The target is a DUF4878 domain-containing protein from Carbonactinospora thermoautotrophica.

Target sequence: MFRGGRQAVTLAVCGLAVAACGGAPGEAKGEKGVRDAVTAFARALVDDDPKAACDQLTDNAKRNAMATFHADTCEKAMERLAASLHDSTRKQAEDVPIAQVKIDGGNASVVFATKFIGEQDFDLKRVDGRWLLDDID

Starting nanobody, numbered sequentially along the chain: DVQLVESGGGLVQPGGSLRLSCAASESYLSGRATAWYRQGPGEQRELVAVITSSGWTRYADSVKGRFTISRDNAKNMVYLLMSNLRPEDTAVYYCNRISRGPWGQGTQVTVSS

Predicted complex (target, then binder):
């Protein structure tokens, strides 16, 4: 019997909300990947899952967050960010108010219809086959 | 089903102190940022204090310097030490993780002479 493993079966279960099935959030190349990266980050904050939030950040964004929140790890910074969210922002994270996505090669920007996490937009970069948030200042 | 149990409330005079306790079944608070909220008569529930799993804290301006949030991770307990209580601190106090879930019944704090 072929050990077949992951390739044949995992693709068949993509209808389930499992990150491994569709890959990590942000793997799709176009606007879907950009939206998925932003949405996954927002969900991680609401769910108080700092590891998942950090997985959606570039190294640059991690360093900036650590400086902003005076934290010695990204995970501590993300926990502090999540602890700082107002109720209105938490409700927005259920349906992030993305108005526009612009993609230029390996760079993208997302403009929000109303401020999200205090910002009118996020910048993203494509790193190793994934869209990651690069500026959430 | 998860149950949150707030305790330690009561009737105190202005200037008094109380220590509230927050417990939950099924390790609901374990490893999670947890906050105390309060709801006064006719008011919306408002954040009072938050403590992260690593111990970082933030307070509402109205309670800074008077209230202290703390946690005991080994016991999965979160506390709110309230000092120098004022009549405007009168409210039902609730705890929950910041990711929210079901609410407990809260514990009543009444500050009155």
């Amino acid at each position: 019997m072929f050990r077949g493993g992951r390739q044949a079966v995992t693709l068949a279960v993509c209808g389930l909300a499992v990150a491994a099935c569709g890959g990590a959030p942000g793997e799709a190349k176009g606007e879907k990947g950009v939206r998925d990266a932003v949405t996954a980050f927002a969900r991680a904050l609401v769910d108080d899952d700092p590891k998942a939030a950090c997985d959606q950040l570039t190294d640059n964004a991690k360093r900036n967050a650590m400086a902003t929140f005076h934290a010695d790890t990204c995970e501590k910074a993300m926990e502090r960010l999540a602890a700082s969210l107002h109720d209105s922002t938490r409700k927005q994270a259920e349906d992030v108010p993305i108005a526009q996505v612009k993609i230029d090669g390996g760079n993208a920007s997302v403009v929000f219809a109303t401020k999200f996490i205090g910002e009118q937009d996020f910048d993203l970069k494509r790193v190793d086959g994934r869209w990651l948030l690069d500026d959430i200042d | 089903d998860v149950q949150l149990v707030e305790s330690g409330g009561g009737l105190v005079q202005p200037g008094g102190s109380l220590r509230l306790s927050c417990a939950a079944s099924e390790s609901y608070l374990s490893g999670r940022a947890t906050a105390w909220y309060r709801q006064g008569p006719g008011e919306q529930r408002e954040l009072v204090a938050v403590i992260t799993s690593s111990g970082w804290t933030r307070y509402a301006d109205s309670v800074k310097g008077r209230f202290t949030i703390s946690r005991d991770n080994a016991k999965n307990m979160v506390y709110l030490l309230m000092s120098n209580l004022r009549p405007e601190d009168t409210a039902v106090y609730y705890c929950n993780r910041i990711s929210r879930g079901p609410w407990g019944q809260g514990t009543q704090v009444t500050v009155s002479s």

All structures and effects on binding here are computed rather than measured, and they may be mistaken.

## Mutant 1: S53Q

The nanobody's S53, in CDR2, hydrogen-bonds to target E79 through both backbone and side chain. With glutamine there, the design is predicted to bind better and becomes the best so far. Q53 only grazes E79, but its neighbours T52 and S54 each gain a hydrogen bond to that glutamate, which may more than repay the loss.

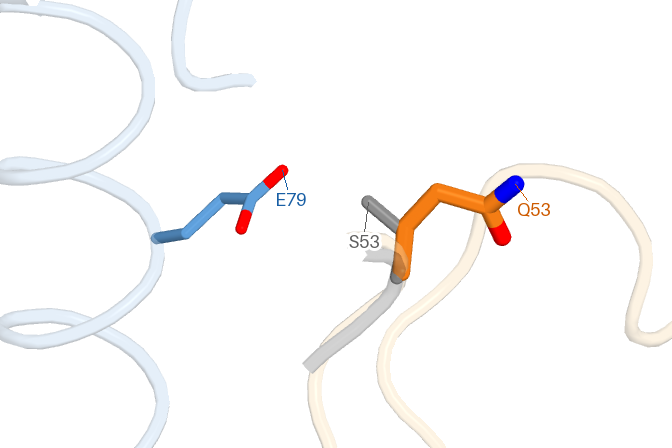
S53Q beside target E79, with the old side chain gray, the new one orange and target residues blue. Dashes in these pictures mark polar contacts in a single prediction; the text follows the consensus of the predictions, so the two can differ.

## Mutant 2: S54H+W56Q+R100N

In CDR2, S54 hydrogen-bonds to target E79 and W56 lies against target R80 and A83; in CDR3, R100 forms a salt bridge with target D87. This mutant is predicted to bind far worse, and its position on the target is uncertain. Losing an aromatic surface, a charge pair and a hydroxyl together could explain that, though the blame cannot be divided.

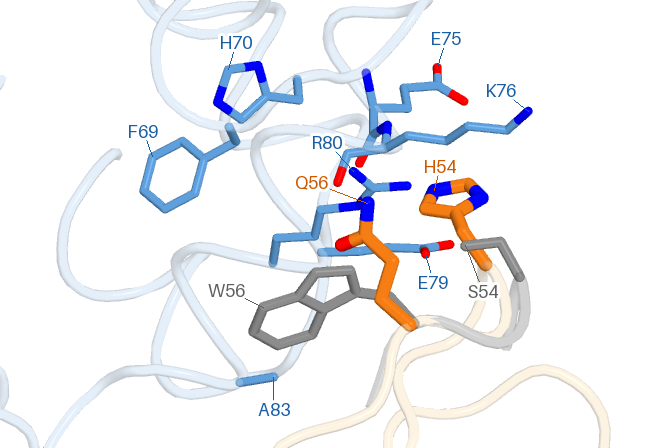
W56Q and S54H overlaid on the earlier pose, near target E79, R80 and A83.

## Mutant 3: R58N

R58, in CDR2, hydrogen-bonds to the backbone of target A83 and rests against S84. The asparagine version is predicted to bind worse. N58 keeps no lasting hold on the target, probably because it is too short, and the binder's R100 now sits near the similarly charged target R90.

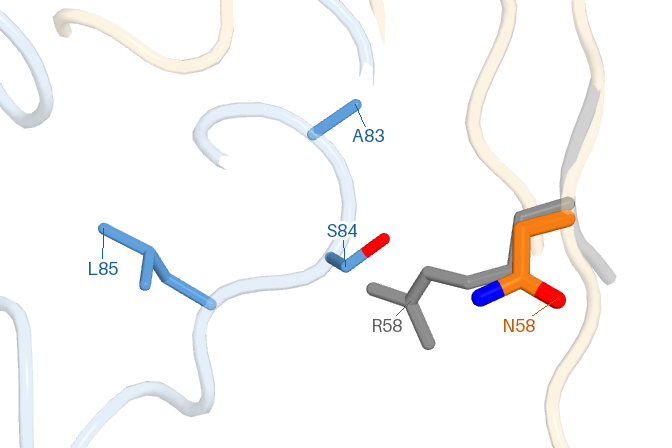
R58N with target A83, S84 and L85.

## Mutant 4: R100Y

This change concerns only the CDR3 arginine that pairs with target D87. Predicted binding is much worse, with no reliable placement of the nanobody. Tyrosine is large and can donate a hydrogen bond, but it is uncharged, so the lost salt bridge is the likely cause.

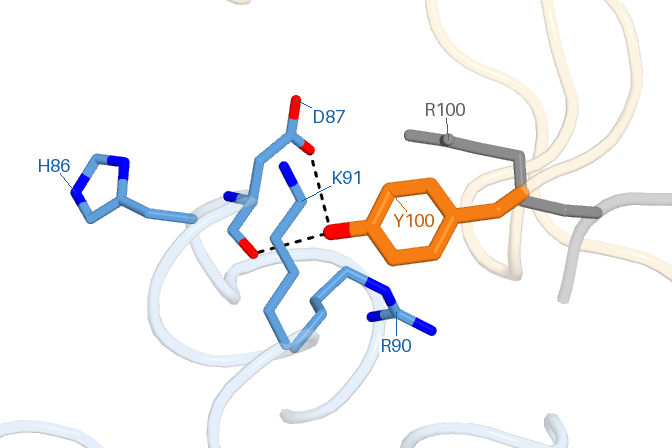
R100Y among target H86, D87, R90 and K91.

## Mutant 5: W56E

The ring of the binder's W56 covers target R80 and A83. With glutamate in its place, the nanobody is predicted to bind far worse and finds no convincing pose. An acid could in principle pair with R80, but this patch seems to need a broad, mostly nonpolar surface.

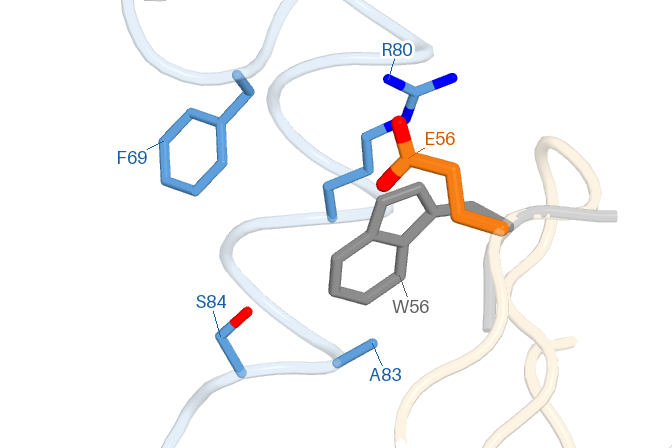
W56E overlaid on the earlier pose, by target R80, A83 and S84.

## Mutant 6: T52E+S54I+S99N

T52 and S54 both hydrogen-bond to target E79, while S99, in CDR3, leans on target D47. The combination is predicted to bind much worse, and no dependable complex emerges. Both hydroxyls serving E79 are gone and a negative charge arrives beside it, a plausible explanation, although no change is tested alone.

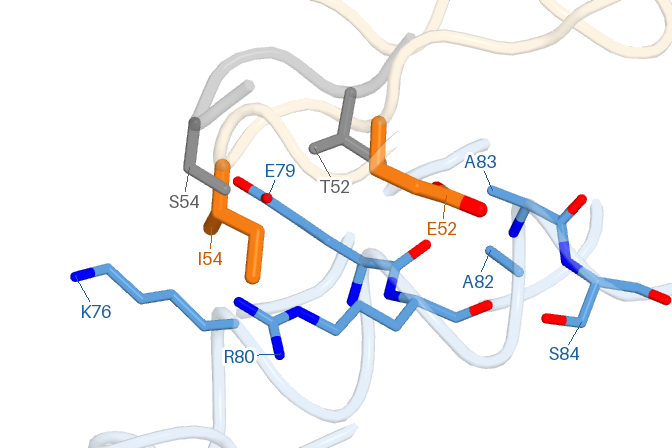
S54I and T52E overlaid on the earlier pose, near target K76, E79 and R80.

## Mutant 7: Q53R

Q53 makes only glancing contact with target E79. Arginine here is predicted to bind far worse, leaving the binding mode unresolved. An opposite charge nearby is apparently not enough; the long side chain may fit the loop poorly, but there are no trustworthy contacts to confirm this.

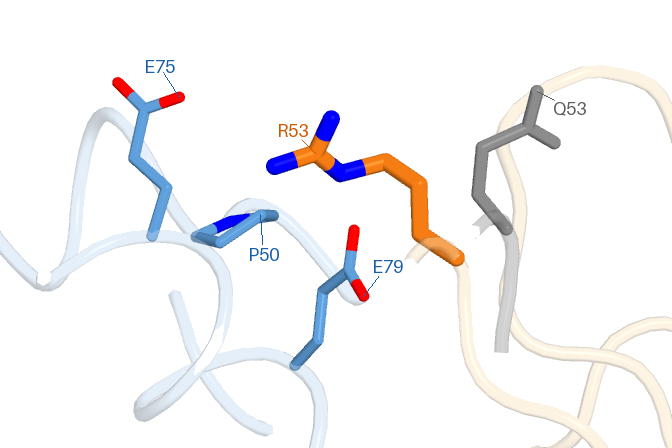
Q53R overlaid on the earlier pose, with target P50, E75 and E79.

## Mutant 8: L29F+A33V+S54D

In CDR1, L29 has no regular target partner and A33 hydrogen-bonds through its backbone to target D48; in CDR2, S54 bonds to target E79. Together the changes are predicted to bind better, and they join Q53 in the best design so far.

V33 keeps the backbone bond and adds contact with target D48, E79 and A83. D54 forms a salt bridge with target R80, while F29 stays off the interface. These gains presumably outweigh the costs: D54 lies near the negative E79, T52 loses its bond to E79, and R100 approaches the positive target R90. No single change can be credited.

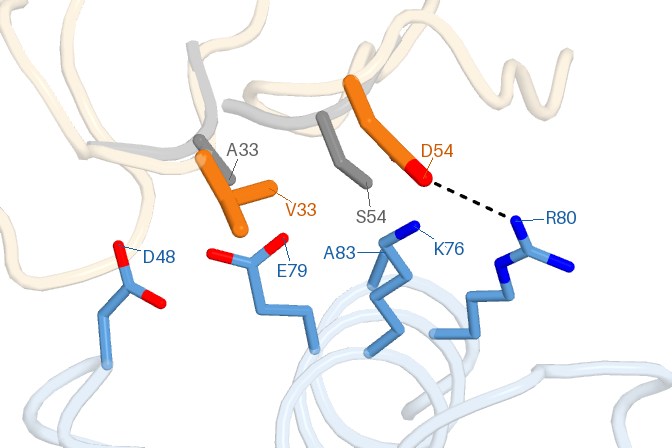
A33V and S54D with target D48, E79, R80 and A83.

## Mutant 9: Q53S

Q53 still just brushes target E79, and this change restores the original serine. The reversion is predicted to bind better and is kept. S53 regains both hydrogen bonds to E79, and I98 in CDR3 adds contact with target R90. The contrast with mutant 1 probably reflects context: T52 and residue 54 no longer bond to E79, so serine now fills a vacant role.

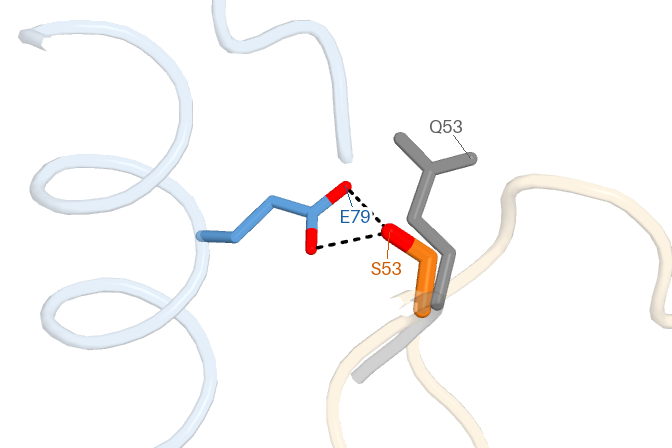
Q53S next to target E79.

## Mutant 10: V50W+S53R+S99R

V50, in CDR2, sits against target A83, S53 bonds twice to target E79, and S99 touches target D47. The prediction is for far worse binding, without a credible pose. Three small residues become large ones, so crowding is plausible. Arginine at 53 already fared badly alone, which leaves the effect of the other two changes open.

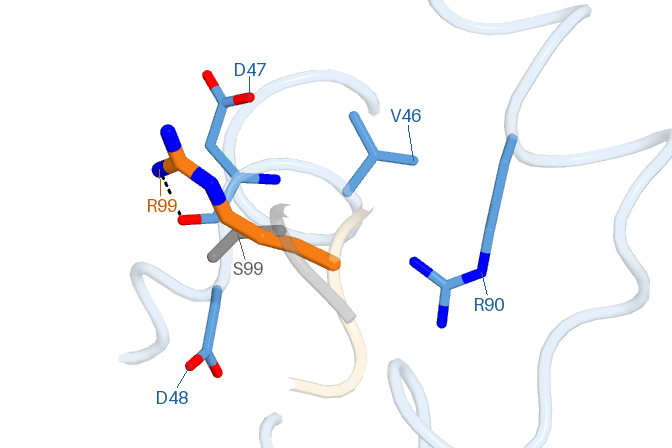
S99R near target V46, D47, D48 and R90.

## Mutant 11: D54R+R58K+I98L

D54 pairs with target R80 and touches K76, and R58 rests on target S84. I98 contacts target D48, A82 and R90, with a backbone hydrogen bond to R90. This mutant is predicted to bind much worse and cannot be placed with any certainty. Reversing the charge at 54 would set an arginine against two basic residues, making it the natural suspect, but the two conservative changes may also contribute.

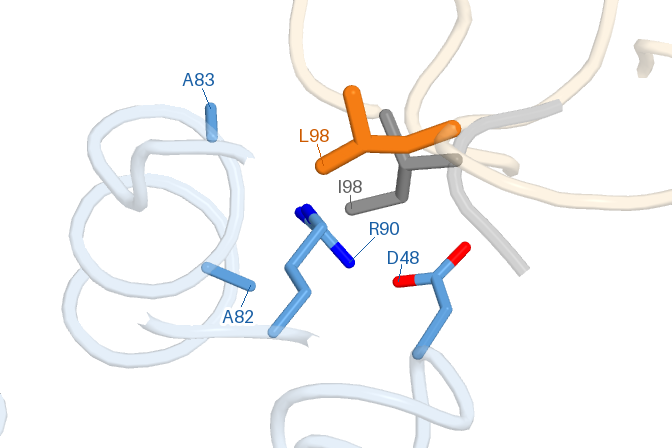
I98L overlaid on the earlier pose, among target D48, A82, A83 and R90.

## Mutant 12: S99T

The binder's S99 lies against target D47. Predicted binding is about the same with threonine, and the change is not kept. T99 touches target D48 as well as D47, so the extra methyl group seems to fit while adding little.

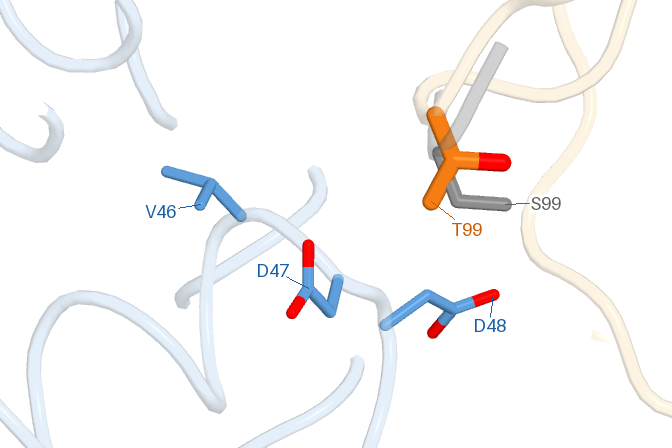
S99T beside target V46, D47 and D48.

## Mutant 13: T52R

T52 is tucked against target E79 and R80. The arginine mutant is predicted to bind far worse, and its pose is in doubt. The site probably lacks room for a long side chain, and target R80 could repel the added charge.

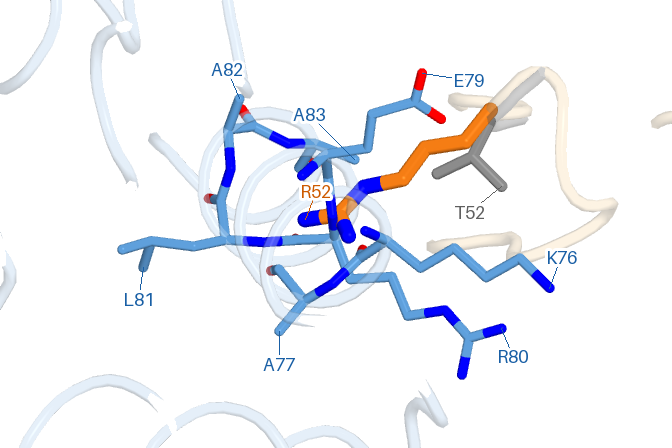
T52R overlaid on the earlier pose, against target E79, R80 and A83.

## Mutant 14: G31D

G31, in CDR1, has only a faint contact with target E79. Aspartate leaves predicted binding essentially unchanged, so glycine stays. D31 skims target D48 and E79, likely too loosely for the shared negative charge to matter.

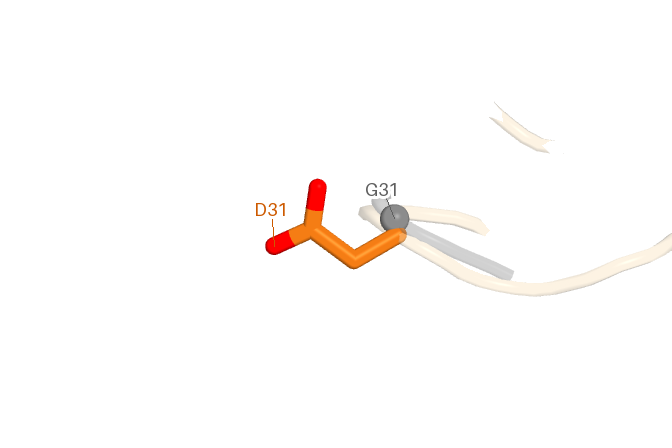
G31D, with no target residue close enough to be drawn.

## Mutant 15: R32K+T34A+S99T

In CDR1, R32 lightly touches target D47 and D48, and T34 has no consistent target contact; in CDR3, S99 rests on D47. The trio is predicted to bind better and is carried forward.

K32 grazes target D48 and E79, A34 remains off the interface, and T99 reaches both D47 and D48. R100 also no longer lies close to target R90, which may ease repulsion. Since S99T alone made little difference, the gain probably involves the CDR1 changes, alone or with T99, but the contacts do not show how.

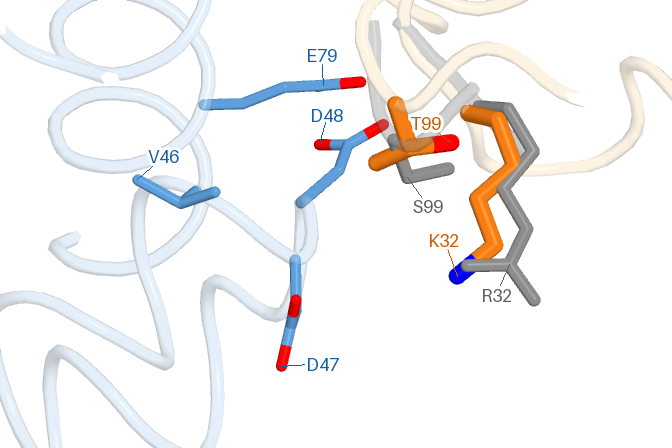
S99T and R32K with target D47, D48 and E79.

## The final design

Mutant 15 is the best design overall and is predicted to bind far better than the starting nanobody, with a confidently modelled interface. It carries L29F+R32K+A33V+T34A+S54D+S99T, with serine back at 53.

Final sequence: DVQLVESGGGLVQPGGSLRLSCAASESYFSGKVAAWYRQGPGEQRELVAVITSDGWTRYADSVKGRFTISRDNAKNMVYLLMSNLRPEDTAVYYCNRITRGPWGQGTQVTVSS

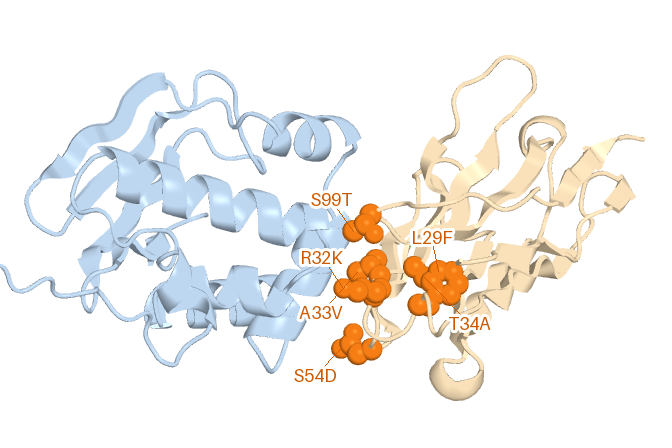
The final complex, with the target pale blue, the nanobody pale orange and the side chains that differ from the start as orange spheres.

## What this target wants

The predictions favor a binder that covers the target's helical surface from K76 to R90, together with D47 and D48. Single changes give the clearest support to three large binder residues: W56 as an aromatic cover for target R80 and A83, R100 as a positive partner for target D87, and R58 as a long hydrogen-bond donor reaching the backbone of target A83.

Target E79 is best served by small hydroxyl residues in CDR2. With aspartate at binder position 54, paired with target R80, the predictions favor serine at 53 alongside the compact T52. The best design also sets V33, V50 and I98 against the patch around target D48, A82 and A83, though none of these is tested alone. Position 99 accepts serine or threonine, and position 31 tolerates an acid.

The predictions argue against trading W56 for an acid, shortening R58 to asparagine or removing the charge at 100. They also disfavor arginine at 52 or 53: although E79 is negative, small hydrogen-bond donors appear to suit it better than a bulky positive side chain.